# Mutations in a minibinder against a TonB-dependent receptor plug

The target is a TonB-dependent receptor plug from Bacteroidaceae.

Target sequence: MLRNLKLGGVILSLWCGGVQSSFAANAAGYEVVQQNGTCTGIVKDSTGETIIGASVLVKGTSNGTITGIDGDFSLRNVPQGSIIQISFVGYQTQEVKWTGTPLNIILKDDSKMLEEVVVVGSVRRKR

Starting binder sequence: SRYLEKFLRQVDKFLEKALEELKDVELDEKEIERIVSKIRRLFIMELERVRDWIEEEGVSREEVEEILDEKFERFYEKLEELNQ

This is the structural model for those sequences.
């Protein structure tokens, strides 16, 4: 009776699941194909002053941030070629394509901002 | 506070531009009130974006809102003067 499968019979039900941990070591041999990166930049007004609290958003996603006190921002996990929307109250929303280099954004005054923000359903005559 | 001063400077720039755009527009008292109220709500929303940084500098929410309310009261008065 030395030819029976009892050499491994006890292990069959207990050891079948115990080898999953040894597979994690083999992932290092391939390249990441994604072109995601960290999108950075600075947002200023037309006078050269930095803008705190400007919204910076990857268009069509929930990936966004706000500018800090130096007008700086950093967005992680941004695909190259993404459209970046930059907005702040009183300025025209700007959209730029990110190509992998830091953005230098200048927001222009919104000359129609009061018509859009405060005037509702009425025509006002100028003096 | 660096963050508060920066935020308030941006408020002042907006209000100055608004005065320039409205100086040639005839407004009654109700219209002035609507304009000021909408601008105030807009900047309360903008404040929420930077609130954590301002509070970390030791400035309370109530303190900031009091300063903003003073600015909007002055803005209201300037619009009234333009329409006398």
């Amino acid at each position: 009776m030395l030819r029976n499968l009892k050499l491994g019979g006890v292990i069959l039900s207990l050891w079948c699941g115990g080898v999953q941990s040894s597979f994690a070591a083999n992932a290092a041999g391939y390249e990441v194909v994604q072109q995601n990166g960290t999108c950075t930049g600075i947002v200023k007004d037309s006078t050269g002053e930095t803008i705190i609290g400007a919204s910076v958003l990857v268009k069509g996603t929930s990936n966004g941030t706000i500018t800090g006190i130096d007008g700086d921002f950093s967005l992680r996990n941004v695909p190259q070629g993404s459209i970046i929307q930059i907005s702040f109250v009183g300025y025209q929303t700007q959209e730029v394509k990110w190509t992998g280099t830091p953005l230098n954004i200048i927001l222009k005054d919104d000359s129609k901002m009061l018509e859009e923000v405060v005037v509702v359903g009425s025509v006002r005559r100028k003096r | 506070s660096r963050y508060l001063e920066k935020f308030l400077r941006q408020v002042d720039k907006f209000l100055e531009k608004a005065l320039e755009e409205l100086k040639d527009v005839e407004l009654d008292e109700k219209e002035i009130e609507r304009i000021v109220s909408k601008i105030r709500r807009l900047f309360i929303m903008e404040l929420e974006r930077v609130r954590d940084w301002i509070e970390e500098e030791g400035v309370s929410r109530e303190e900031v809102e009091e300063i903003l309310d003073e600015k909007f009261e002055r803005f209201y008065e300037k619009l009234e003067e333009l329409n006398q």

All structures and binding effects described here are computed predictions, not measurements.

## The binder's helices and connecting loop

Per the model, binding after V25I/L42E/I44M moves neither up nor down appreciably, and the parent sequence is retained. Binder loop residue 25 trades its contact with target R124 for one with V118. On the binder's second helix, E42 still lies against target V89 and also reaches M113, while position 44 has no steady contact in either form. The mutations may be individually mild or may offset one another.

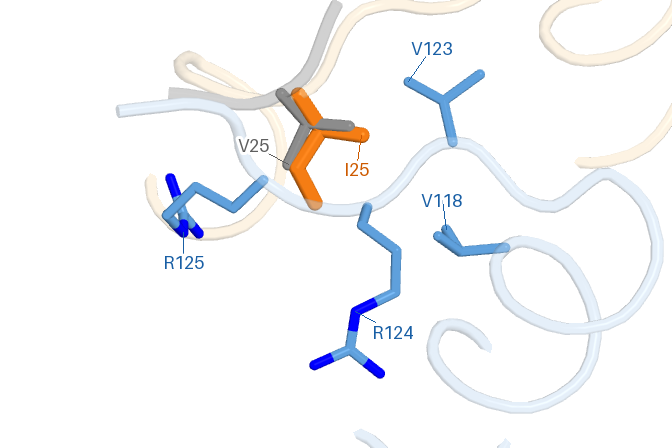
V25I beside target V118, V123, R124 and R125, with the old side chain gray, the new one orange and target residues blue. These views use one predicted model apiece and draw its polar contacts as dashes; some don't hold up in repeat predictions, and the text doesn't count them.

Within the binder, F14I/L42F/F43Y greatly decreases predicted affinity and is not kept. F14, on the first helix, rests against target V89, G90 and M113, whereas I14 only grazes G90 and Y91. The new residues at 42 and 43 both retain target V89, and F42 adds M113. Loss of the broad aromatic surface at 14 is a plausible cause, although it is not tested alone.

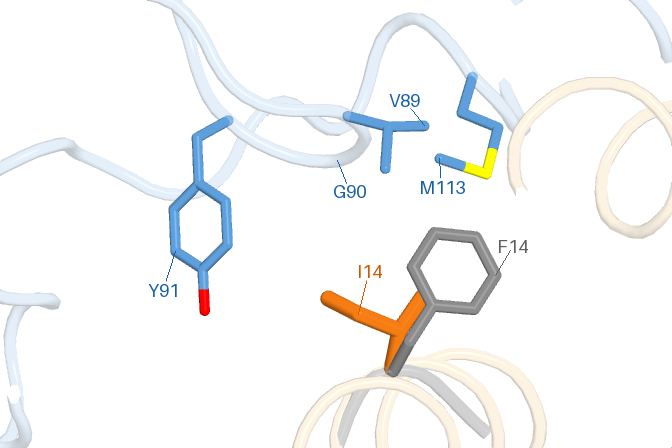
F14I with target V89, G90, Y91 and M113.

D24K/F43Y/N83Y is predicted to weaken binding and is set aside. Binder K24 forms a backbone-to-backbone hydrogen bond with target R127, Y43 stays against target V89, and position 83, on the third helix, makes no steady contact. Binder F14 loses target M113. F43Y also occurs in the preceding mutant, so its hydroxyl may suit this nonpolar site poorly, but neither mutant isolates it.

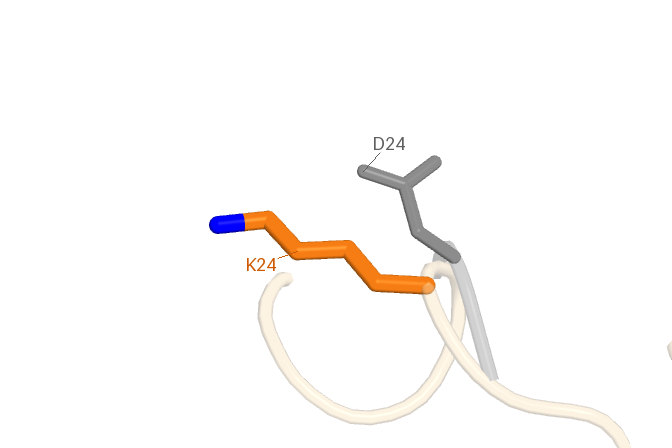
D24K, with no target residue near enough to be drawn.

With E31D in place, modelled binding is about the same as for the parent sequence, which stands. E31, on the binder's second helix, has no steady target contact, and the shorter D31 merely brushes target S122 and V123. The charge is conserved, and little appears to depend on its reach.

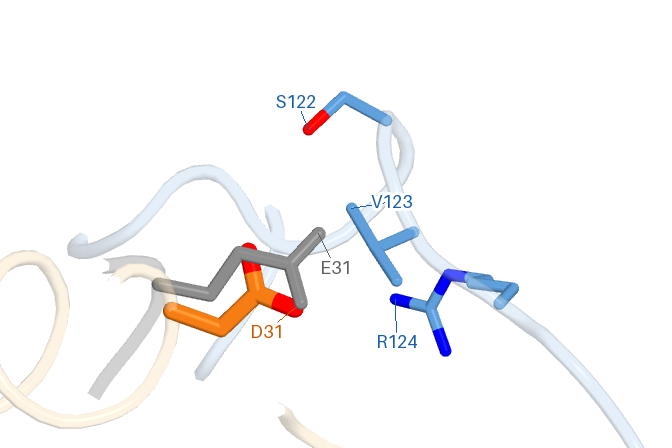
E31D with target S122, V123 and R124.

The Y3L mutant is predicted to be an impaired binder and is dropped. Both side chains, near the start of the first helix, lie against target I52 and I69, so the contacts alone do not explain the loss. A flat ring may cover these isoleucines better than leucine does.

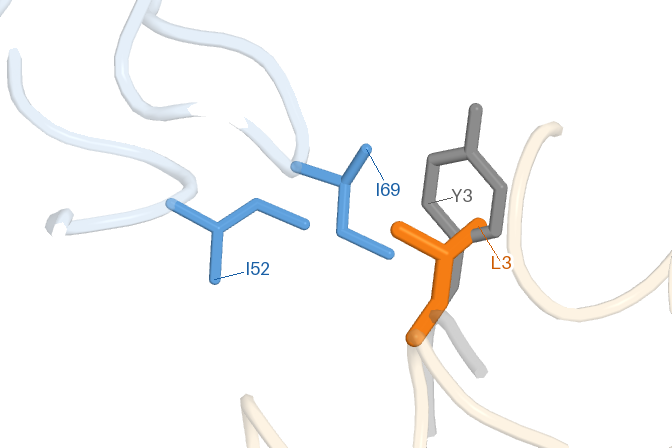
Y3L with target I52 and I69.

Modelled binding after L27F is essentially level, and the mutation is not adopted. Neither residue at this binder loop position contacts the target steadily, so the larger ring probably adds no useful surface.

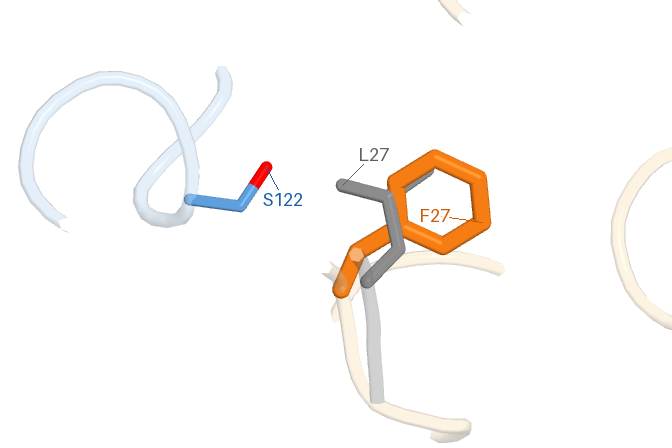
L27F with target S122.

## The helical face around target F88 to Y91

The E46N change leaves predicted affinity much as it was and is not carried forward. On the binder's second helix, E46 lies against target F88 and V89. N46 keeps only F88, while binder I39 gains target V117. A negative charge seems unnecessary beside these nonpolar residues.

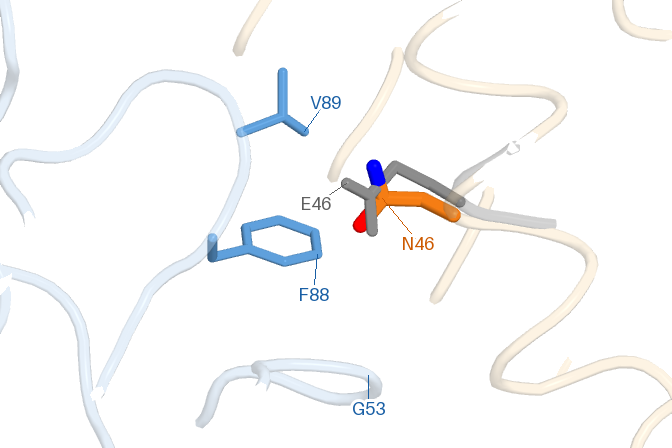
E46N with target G53, F88 and V89.

K17L is predicted to weaken binding, so lysine stays. K17, on the binder's first helix, forms a salt bridge with target D109, hydrogen-bonds to Y91 and rests against M113. Leucine can make neither polar interaction and only skims target D109 and L114. Binder K13 takes over the bonds to D109 and Y91 but gives up its salt bridge with target E49, which suggests that one lysine cannot serve both sites.

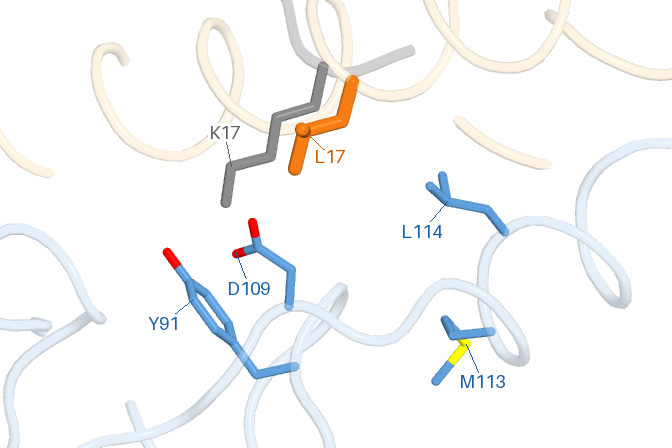
K17L with target Y91, D109, M113 and L114.

With L27F/I35E/V50S in place, predicted binding is far weaker than for the parent sequence, and the mutant is discarded. The model cannot place it reliably, so its contacts are unknown. In the parent sequence, binder I35 meets target V118 and binder V50 meets target I52. Because L27F alone has little effect, the likelier cause is a polar side chain at one or both of these hydrophobic contacts.

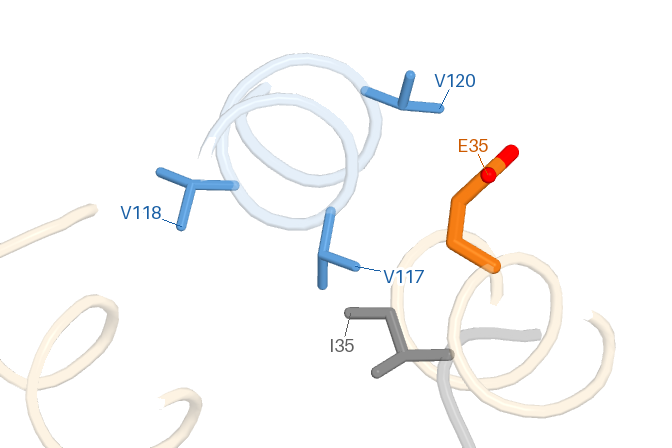
I35E with target V117, V118 and V120.

The E21S/E46M/W53V mutant is computed to be a severely impaired binder and is also discarded. Binder W53 spans target I52, I66, T67 and G68, whereas valine holds none of them steadily, and nearby binder V50 loses I52 as well. S21 has only a marginal hold on target L114, and M46 keeps F88 without V89. E46N tolerates that same loss of V89, which points toward the missing indole or the shorter residue 21.

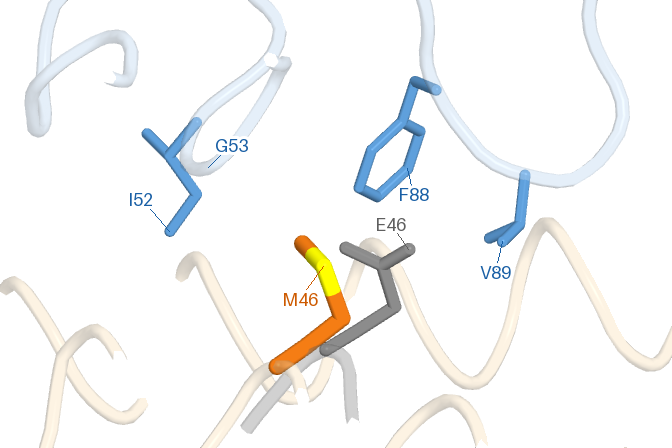
E46M with target I52, G53, F88 and V89.

## Contacts around target T50 to I52

Per the model, binding after R2F/Q10M/W53I falls steeply, and the parent sequence is retained. No reliable complex is obtained. The mutations replace binder R2, which lies against target I69, Q10, which hydrogen-bonds to the backbone of target I52, and the broad ring of W53. Their separate contributions cannot be resolved.

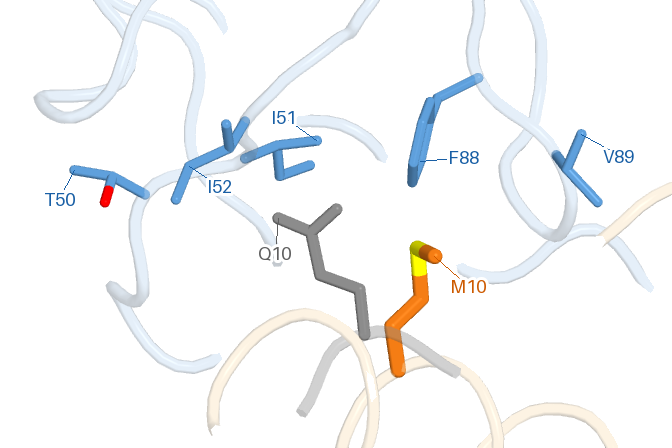
Q10M with target T50, I51, I52, F88 and V89.

K6L/E21D/I35V sharply decreases predicted affinity and is not kept. Again the binder's placement is uncertain. In the parent sequence, K6 hydrogen-bonds to both the side chain and backbone of target T50 while lying along I52 and I69. Leucine cannot supply those bonds, and the other mutations shorten side chains that meet target L114 and V118. Any of these may contribute.

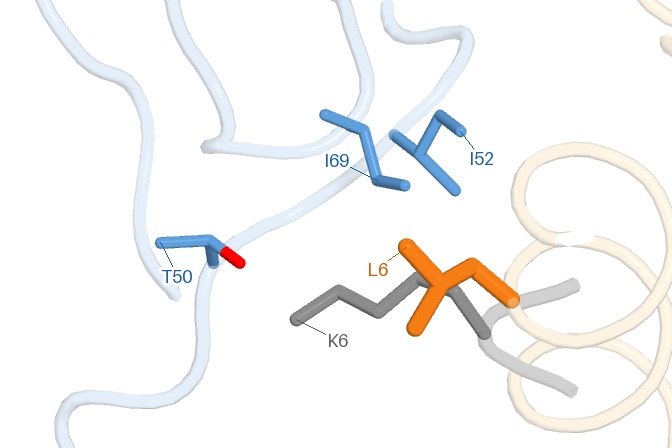
K6L with target T50, I52 and I69.

Q10V alone is predicted to weaken binding greatly and is rejected. Glutamine on the binder's first helix fits against target I51 and F88 and hydrogen-bonds to the I52 backbone, but valine retains only F88. The site appears to need both reach and a polar tip, and valine is also less favorable in a helix.

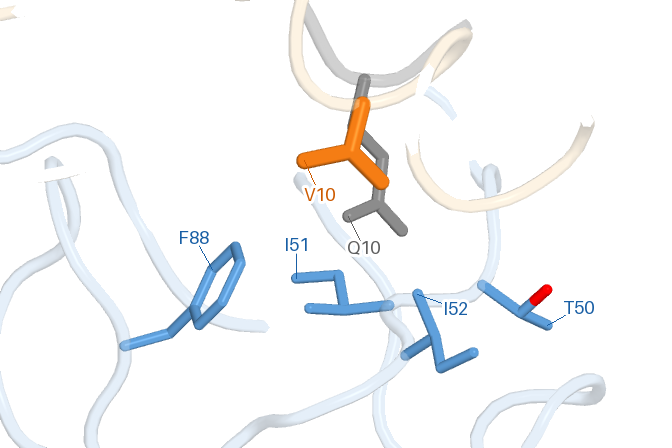
Q10V with target T50, I51, I52 and F88.

With K6D in place, modelled binding is far weaker, and the parent sequence stands. The mutant has no dependable placement on the target. Aspartate lacks both the amine that bonds to target T50 and the long aliphatic stem that covers I52 and I69. Its negative charge may also be unwelcome near target E49 and D70.

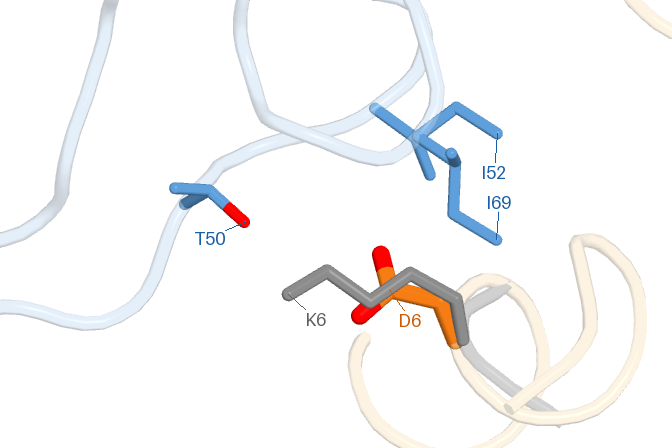
K6D with target T50, I52 and I69, the mutant superimposed on the parent sequence's pose.

## Contacts around target D109 to V118

The K38Y mutant is predicted to be an improved binder and becomes the parent sequence. On the binder's second helix, K38 contacts target V117, while Y38 covers both V117 and L114. Binder A18 loses L114, but binder E21 gains contact with target K112 and hydrogen bonds to the backbone of M113 and L114. The ring probably suits this short, largely hydrophobic target helix and may help position it against E21.

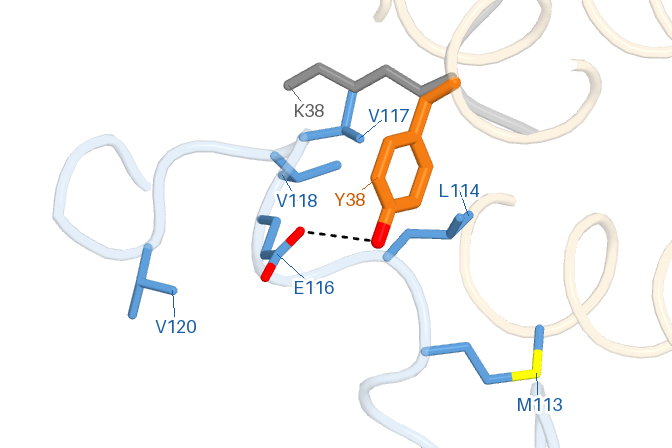
K38Y with target M113, L114, E116, V117, V118 and V120.

Modelled binding after E21N moves downward relative to the new parent sequence, so glutamate is kept. Binder N21 still meets target L114 but loses K112 and the backbone hydrogen bonds. Binder L22, Y38 and I39 also lose L114, although F14 gains it. A long acidic side chain may cap the start of the target helix in a way that the shorter, neutral amide cannot.

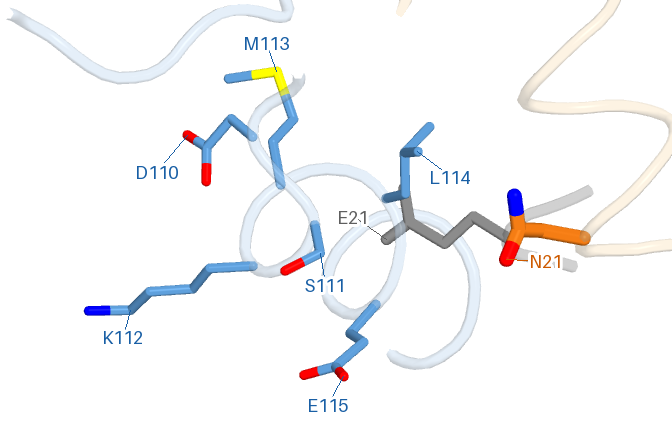
E21N with target D110, S111, K112, M113, L114 and E115.

The K17R/V25L/E46V change increases predicted affinity and is carried forward. Binder R17 preserves lysine's salt bridge with target D109, contact with M113 and hydrogen bond to the G90 backbone, and adds a bond to the D110 backbone. V46 offers a nonpolar surface to the same target F88 and V89 that glutamate meets, while L25 only brushes target V118, R124 and R125. Binder F14 gains target L114. Arginine's extra bonding and valine's hydrophobicity are both plausible contributors, but neither is isolated.

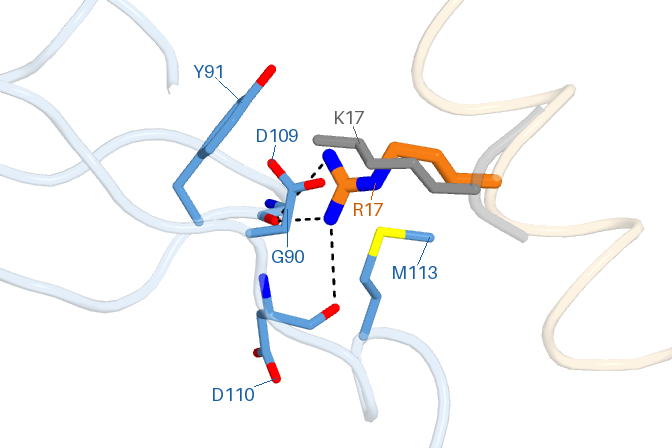
K17R with target G90, Y91, D109, D110 and M113.

## The final binder and the target's preferences

The best design carries K17R/V25L/K38Y/E46V. It is predicted to bind far better than the starting binder, and its interface is modelled with confidence.

Final binder sequence: SRYLEKFLRQVDKFLERALEELKDLELDEKEIERIVSYIRRLFIMVLERVRDWIEEEGVSREEVEEILDEKFERFYEKLEELNQ

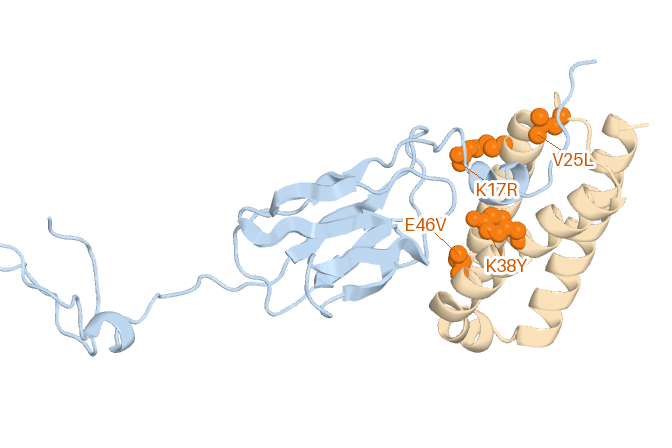
The final complex, with the target pale blue, the binder pale orange and side chains that differ from the start as orange spheres.

The predictions favor long polar side chains at specific bonding sites: binder K6 for target T50, Q10 for the I52 backbone, a basic residue at 17 for D109, and E21 for the backbone of M113 and L114. Binder R9 and K13 add salt bridges to target E49, and K13 to D45, although neither is mutated here.

They also favor aromatic cover of the target's hydrophobic surfaces, with binder Y3 on I52 and I69 and Y38 on L114 and V117. Evidence from combined mutations supports keeping binder F14 against target V89 and M113, W53 against I52 and I66, and nonpolar residues at 35 and 50. Binder position 46 accommodates valine or asparagine, and the mutations tested at 27 and 31 matter little.

The predictions argue against shortening the bonding side chains, removing the positive charge at binder position 6 or 17, and replacing interface rings with smaller aliphatic groups.